# Greasy Ground with Charged Edges: A Binder on a Tail Tube Protein

The chemical problem here was a mixed surface. Two helical stretches of the target offered aromatic and aliphatic side chains, which reward close, oily packing. Among them sat a lysine and several polar residues, which lose out if they are buried without a partner. A binder had to satisfy both.

The target was the tail tube GTA-gp10-like protein from Hyphomicrobiales, possibly a single domain of it. The binder was a 67-residue, three-helix miniprotein.

Target sequence: MSTLSVNGARGEVALRVGGVDLVIAAEIGRLAAVSTALECKSFIDLYQRLLGAEVAATMAAIQHLTVKGDAGQAVQELRLTDFTACKNAFTAALMHHVGEDAGKDAAVKEGETATKKSPSPSETG

Starting binder sequence: PSMAEIADFYQRLVNIMSEIKRQGEMSPENERQLRALMREARSKMTPDEYRALERFAEKILDEIFGQ

The two are predicted to dock like this:
Amino acid sequence: MSTLSVNGARGEVALRVGGVDLVIAAEIGRLAAVSTALECKSFIDLYQRLLGAEVAATMAAIQHLTVKGDAGQAVQELRLTDFTACKNAFTAALMHHVGEDAGKDAAVKEGETATKKSPSPSETG
Amino acid sequence: PSMAEIADFYQRLVNIMSEIKRQGEMSPENERQLRALMREARSKMTPDEYRALERFAEKILDEIFGQ
Repeated sequence: MSTLSVNGARGEVALRVGGVDLVIAAEIGRLAAVSTALECKSFIDLYQRLLGAEVAATMAAIQHLTVKGDAGQAVQELRLTDFTACKNAFTAALMHHVGEDAGKDAAVKEGETATKKSPSPSETG
Repeated sequence: PSMAEIADFYQRLVNIMSEIKRQGEMSPENERQLRALMREARSKMTPDEYRALERFAEKILDEIFGQ
């Protein structure tokens, strides 16, 4: 059961659905495949459906985010009691990939601050 | 906090962001909701967890406003 290796540094997350052990990753190409399968209008739409534990979104995510394990069997064994574990695993996978874009864009391309008025939700300490 | 609590913050964040995208702008109500959510998250999450949520919010806002 725990024979699948999980590379946390690459944002891989363990997920068990029914009796099937999987490893998932929220890589951008895989997220795009889920978005296409669900006909999402944006990544925000995709995130909302995944985090809201929609049945179709959960099934599509199992199918497309799985990097190791039998995703087809997992979808067949998916039960209502599995949805919380799926939601948690999808969240963990998103946390990894949002924080670790390979492009290093945090250091470079935010030069549009001159006209920016992004809300700053941080509280003054 | 448990992963379930963290997932709840991400879900609530995305719901606010979905409304901002639909409107095409951030209303004062959106700002209050987001500020309240992030303040609650800061009090309950570790610093690393909070930074991850903050980066997620920033990337979504960049996507909404065309950057």

Both the structures and the verdicts below were computed, the verdicts from scores on predicted interfaces; nothing was measured, and whether any design really binds is unknown.

In the starting model, binder helix 1 lay along target residues from Ile44 to Leu51 and from Lys87 to Met95. Binder helix 3 covered Phe43, Ile44, Tyr47 and Val98, and reached Gly99 and Asp105. Helix 2 mostly faced away. Each round altered the best design so far, the reference, and a swap was carried forward only if it was predicted to improve on it.

## Round 1: Ile6→Lys

Consider Ile6→Lys on binder helix 1. The isoleucine had packed against the target's Met95. Relative to the reference, predicted affinity was lowered. Lys6 made no lasting contact with the target, and the binder's placement moved. A charged side chain was probably a poor replacement for an oily one beside methionine.

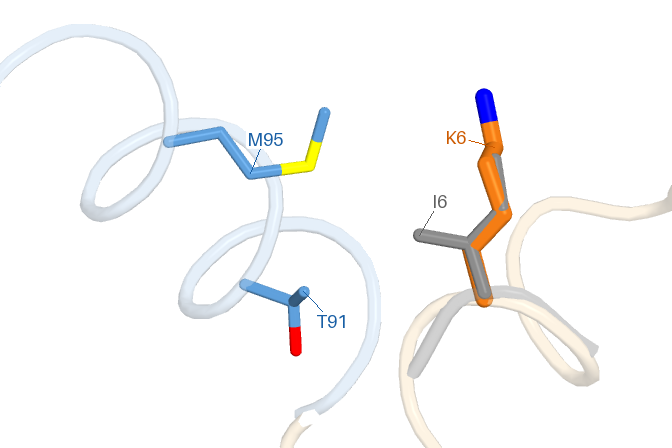
Ile6→Lys near target Thr91 and Met95, with the old side chain in gray, the new one in orange and target residues in blue. The close-ups each come from a single predicted structure, whose polar contacts are dashed; the text goes by what most predictions agree on, which may be fewer bonds.

## Round 2: Arg55→His with Asp62→Asn

Both swaps were on binder helix 3. Arg55 had hydrogen-bonded to the backbone of target Gly99, while Asp62 had no steady contact. After the pair, predicted affinity was lower. His55 rested on Ala102 instead, Asn62 still touched nothing steadily, and binder Val14 lost Leu51. The lost hydrogen bond may have contributed, but the two swaps were not separated.

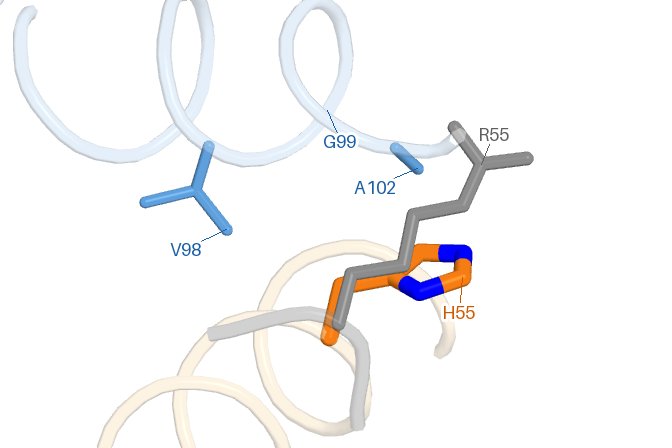
Arg55→His, shown with target Val98, Gly99 and Ala102.

## Round 3: Lys59→Asn with Glu63→Gln

Let's talk about two charged residues on binder helix 3. Lys59 had packed on Val98 and formed a salt bridge with the target's Asp105; Glu63 had packed on Phe43. Together, the swaps were predicted to hurt binding badly. The model gave no trustworthy placement, so new contacts can't be read. Both swaps removed a charge, and Asn59 could not have kept the salt bridge.

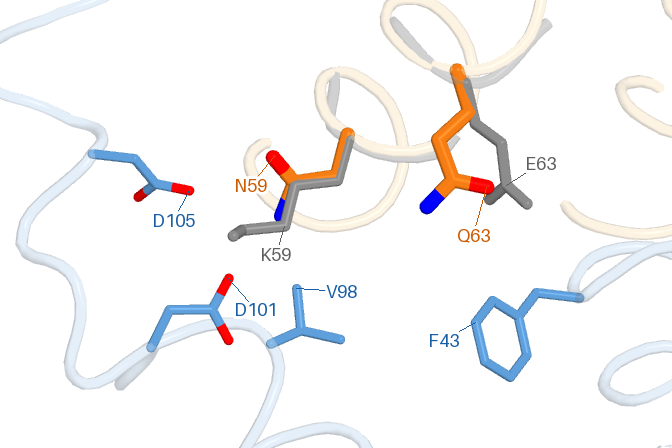
Lys59→Asn and Glu63→Gln, laid onto the earlier pose, with target Phe43, Val98, Asp101 and Asp105.

## Round 4: Gln11→Asn with Glu31→Gln

On binder helix 1, Gln11 had packed on Leu51 and hydrogen-bonded to the target's Lys87. Glu31, on helix 2, had no steady contact. The double variant behaved as a severely compromised binder in the predictions. Asn11 kept Leu51 but lost Lys87, and Val14 lost its own hold on Leu51. Asparagine's shorter side chain may have been the trouble, though Glu31→Gln came along with it.

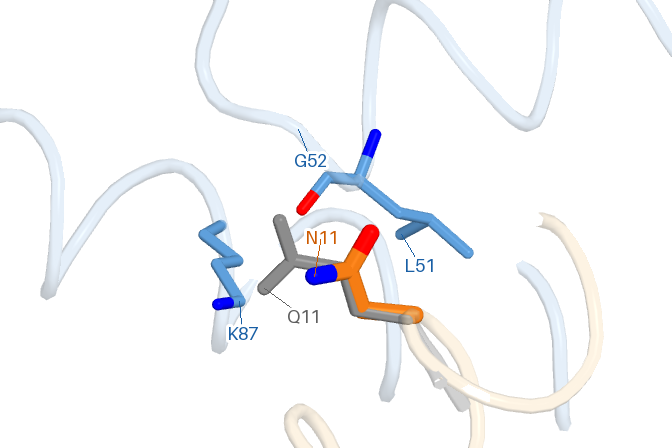
Gln11→Asn beside target Leu51, Gly52 and Lys87.

## Round 5: Ala4→Ile

Ala4 sat near the start of binder helix 1, only grazing the target's Asn88. In the presence of Ala4→Ile, predicted binding appeared greatly diminished. Ile4 brushed Thr84 as well as Asn88, and the binder shifted. Those contacts don't explain so large a drop.

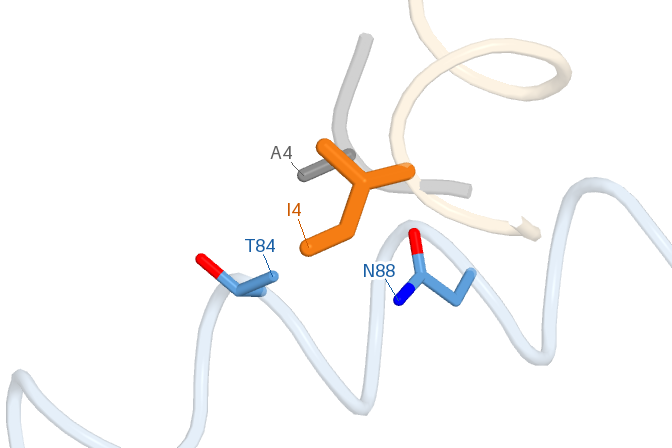
Ala4→Ile with target Thr84 and Asn88.

## Round 6: Arg35→Phe with Glu63→His

Arg35, on binder helix 2, had no steady target contact; Glu63, on helix 3, had packed on Phe43. With both swaps made, binding was predicted to be much poorer. No reliable arrangement emerged. Losing the negative charge at 63 may have mattered, but so may placing a large oily ring at 35.

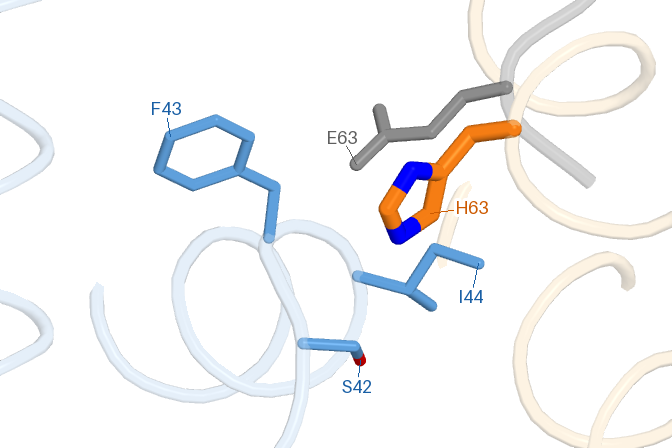
Glu63→His, shown with target Ser42, Phe43 and Ile44.

## Round 7: Ala7→Gly with Gln11→Asn

Consider two swaps on binder helix 1. Ala7 had packed on Lys87 and Thr91; Gln11 had packed on Leu51 and hydrogen-bonded to Lys87. Relative to the reference, predicted affinity was lowered sharply. The complex could not be modelled with confidence. Both new side chains were smaller, which may have thinned the contact around Lys87, but their effects can't be separated.

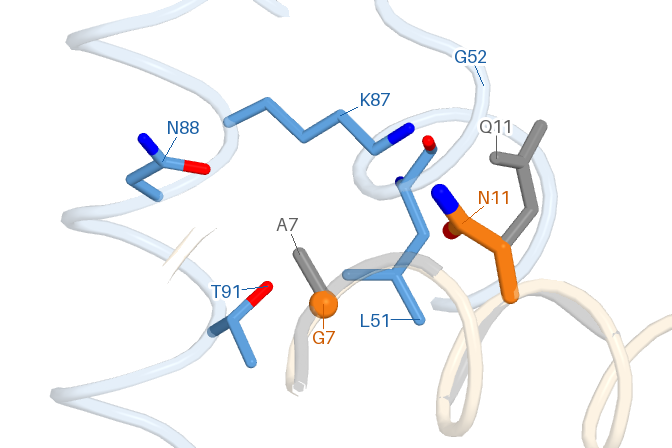
Ala7→Gly and Gln11→Asn, laid onto the earlier pose, near target Leu51, Gly52, Lys87, Asn88 and Thr91.

## Round 8: Ile6→Tyr

This round returned to Ile6 and its packing on the target's Met95. After Ile6→Tyr, predicted affinity was far lower, and the pose was too uncertain to interpret. Tyrosine is bulkier than isoleucine and carries a hydroxyl, so it may not have fitted the same space.

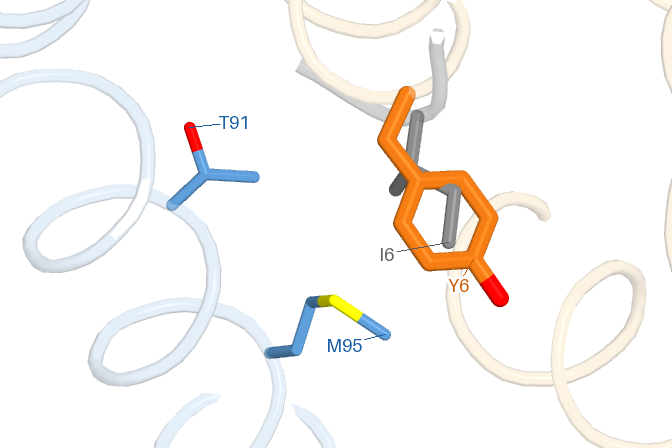
Ile6→Tyr, laid onto the earlier pose, with target Thr91 and Met95.

## Round 9: Ala4→Leu with Lys21→Glu

Let's talk about both ends of binder helix 1. Ala4 had grazed Asn88, and Lys21 had packed on the target's Ile44. The pair was predicted to leave binding about unchanged, so neither swap was carried forward. Leu4 lightly touched Thr84 and Asn88. Glu21 kept Ile44 and added a hydrogen bond to Ser42, a gain that may have been too small to show, or offset elsewhere.

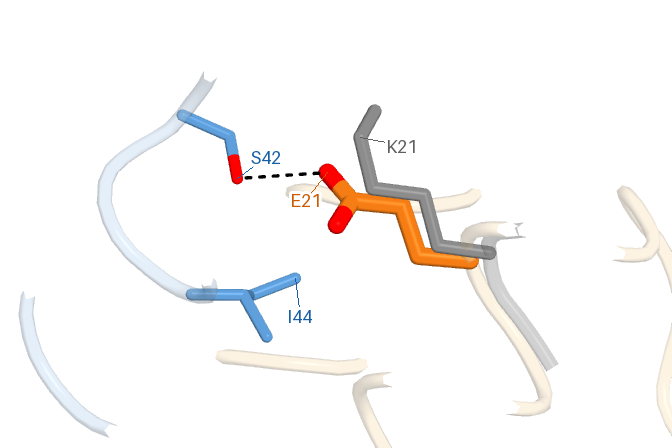
Lys21→Glu with target Ser42 and Ile44.

## Round 10: Phe56→Val with Asp62→Glu

On binder helix 3, Phe56 had packed on Tyr47 and Val98, while Asp62 had no steady contact. The double variant behaved as a badly compromised binder, by prediction, and no dependable pose was found. Valine is smaller and lacks the aromatic ring, so it probably filled less of the space between Tyr47 and Val98.

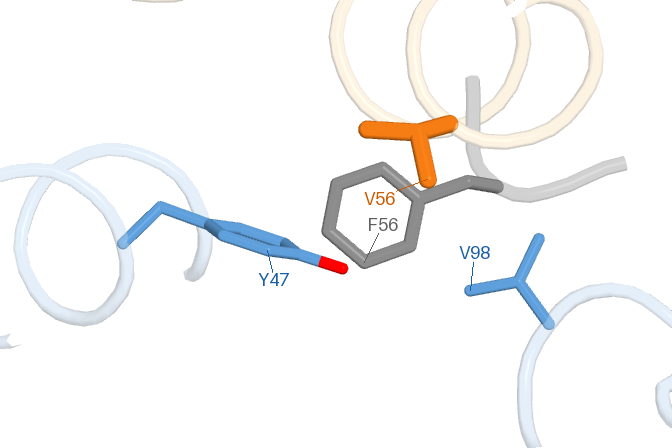
Phe56→Val beside target Tyr47 and Val98.

## Round 11: Arg39→Lys

Arg39 was on binder helix 2, away from the target. In the presence of Arg39→Lys, predicted binding appeared essentially unaffected, and the reference stayed as it was. Lys39 made no steady contact either. One positive charge had replaced another at a position outside the interface, which fits the result.

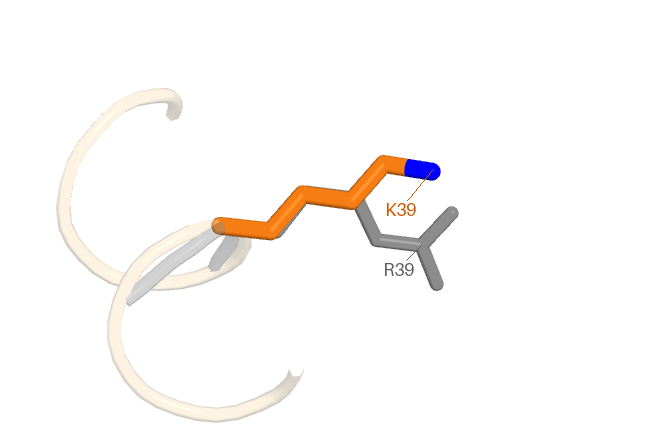
Arg39→Lys, with the old binder laid onto the new pose; no target residue is close enough to be drawn.

## Round 12: Arg55→Tyr

Arg55 still held its hydrogen bond to the backbone of target Gly99. With Arg55→Tyr made, binding was predicted to be poorer. Yet Tyr55 packed on Val98, Asp101, Ala102 and Asp105, and hydrogen-bonded to Asp105. More contacts did not mean a better prediction; losing a positive charge near two aspartates may be part of the reason.

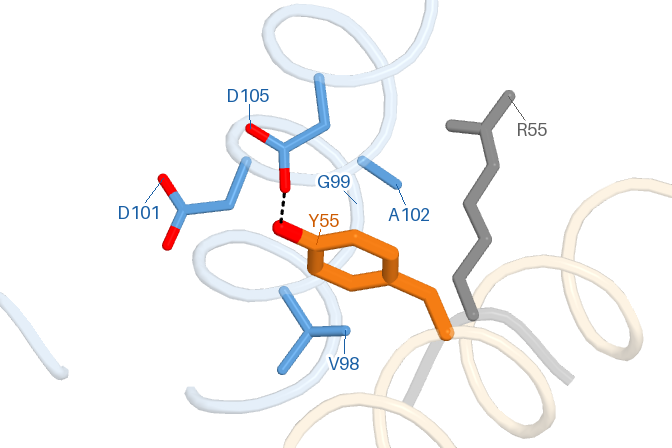
Arg55→Tyr with target Val98, Gly99, Asp101, Ala102 and Asp105.

## Round 13: Glu63→Ala

Consider Glu63→Ala, made alone this time. Glu63 had packed on the target's Phe43. Relative to the reference, predicted affinity was lowered. Ala63 reached nothing steadily, Val14 lost Leu51, and Ile60 lost Tyr47. The small side chain probably could not cover Phe43.

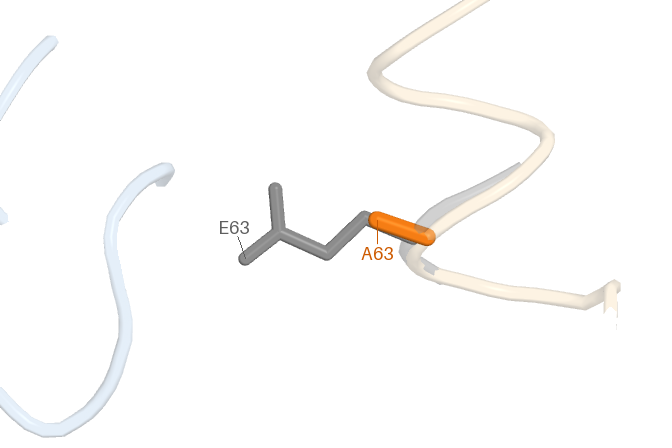
Glu63→Ala, with the old binder laid onto the new pose; no target residue is close enough to be drawn.

## Round 14: Gln11→Glu

Gln11 had packed on Leu51 and hydrogen-bonded to the target's Lys87. After Gln11→Glu, predicted affinity was higher, and the swap was carried forward into a new reference. Glu11 kept Leu51, packed on Lys87 and formed a salt bridge with it. A negative charge facing a lysine is the likely reason.

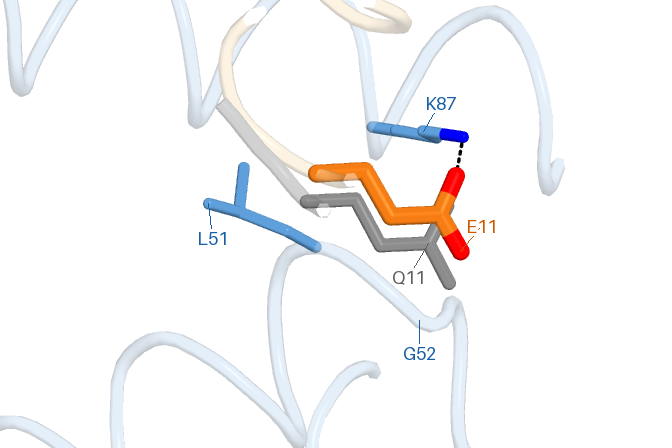
Gln11→Glu with target Leu51, Gly52 and Lys87.

## Round 15: Val14→Leu with Tyr50→Phe

Let's talk about Val14, on binder helix 1, which had packed on Tyr47, Gln48 and Leu51, and Tyr50, on helix 3, which had barely met the target's Glu123. Together, the swaps were predicted to hurt binding badly. Leu14 lost Gln48, Phe50 touched nothing steadily, and Glu11 lost its packing on Leu51 and Lys87. Met3 gained Met95 and Arg55 gained Ala102, without rescuing the prediction. Leucine's extra size may have disturbed a tight fit.

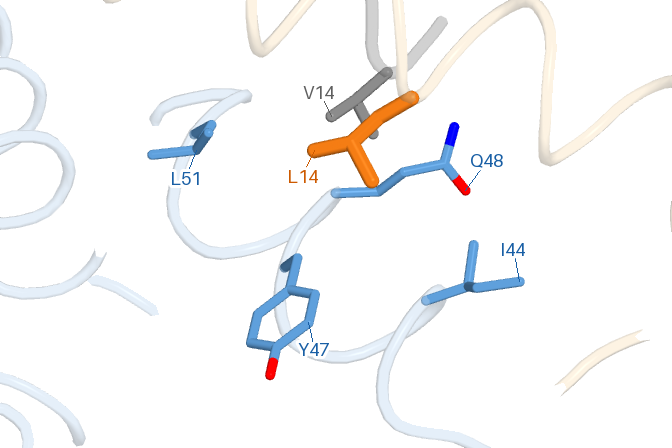
Val14→Leu with target Ile44, Tyr47, Gln48 and Leu51.

## Round 16: Tyr10→Phe with Ile60→Phe

In the reference, Tyr10 on binder helix 1 had packed on Leu51, Thr91 and Met95, and Ile60 on helix 3 on Ile44 and Tyr47. The double variant behaved as an improved binder in the predictions, and both swaps were carried forward. Phe10 kept Thr91 and Met95 but not Leu51; Phe60 kept both its partners. As the pose moved, Glu49 and Ala52 came to rest on Met95, and Arg55 on Val98. Two oily rings suit this surface, though the credit can't be divided.

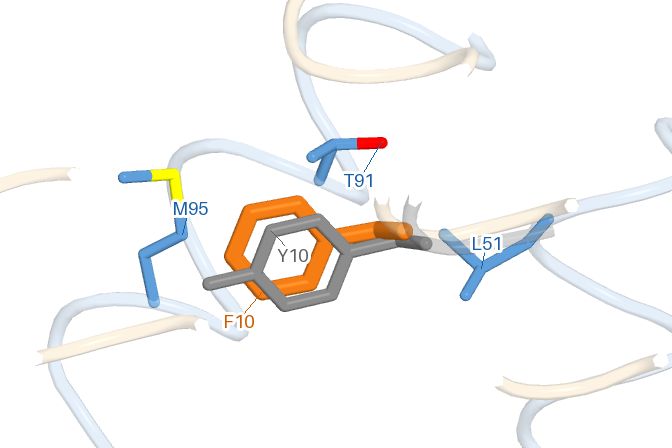
Tyr10→Phe with target Leu51, Thr91 and Met95.

## Round 17: Ala4→Asp with Ser43→Ala

Ala4 had only grazed the target's Asn88, and binder Ser43, on helix 2, had no steady contact. In the presence of both swaps, predicted binding appeared about the same, and the reference was kept. Asp4 gained a hydrogen bond to Asn88, and Ala43 touched nothing steadily. A polar contact at this edge may simply have added little.

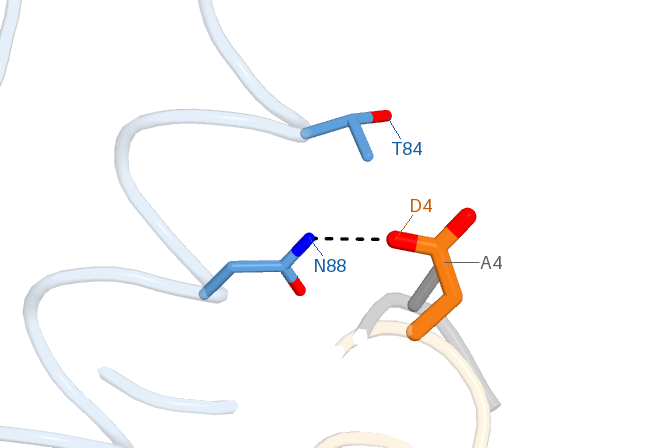
Ala4→Asp with target Thr84 and Asn88.

## What this target wants from a binder

The best design was therefore the reference from round 16, carrying Tyr10→Phe, Gln11→Glu and Ile60→Phe. It was predicted to bind far better than the starting design.

Final binder sequence: PSMAEIADFFERLVNIMSEIKRQGEMSPENERQLRALMREARSKMTPDEYRALERFAEKFLDEIFGQ

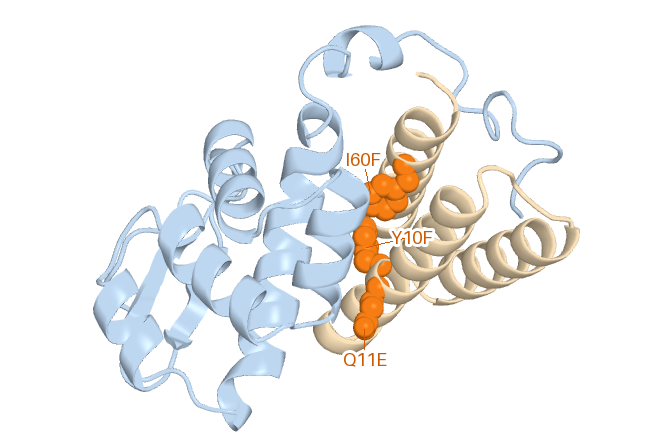
The whole final complex, with the target in pale blue, the binder in pale orange and the side chains that differ from the start as orange spheres.

The predictions favored an oily core with well-placed charge beside it. On helix 1, position 6 favored isoleucine against Met95 over either lysine or tyrosine. Position 10 accepted phenylalanine, and position 14 appeared to prefer valine, though both were tested only in company. On helix 3, positions 56 and 60 carried phenylalanines against Tyr47, with Phe56 also covering Val98 and Phe60 covering Ile44.

The clearest charge lesson was at position 11, where glutamate, tested alone, paired with Lys87. Asparagine there did badly, but always alongside another swap. Glutamate also looked worth keeping at 63: alanine alone was worse, and glutamine and histidine failed in combinations. In the final model, Glu63 hydrogen-bonded to Ser42 and to the backbone of Ile44. Arginine was favored at 55 over histidine or tyrosine, yet its bond to Gly99 was not essential, since the final model packed it on Val98 instead.

Position 4 offered little: leucine and aspartate, each with a partner swap, changed almost nothing, while isoleucine alone was much worse for reasons the contacts don't show. The predictions advise against putting charge at position 6, trimming the side chains that cover Phe43, Tyr47 and Val98, or judging a swap by its number of contacts.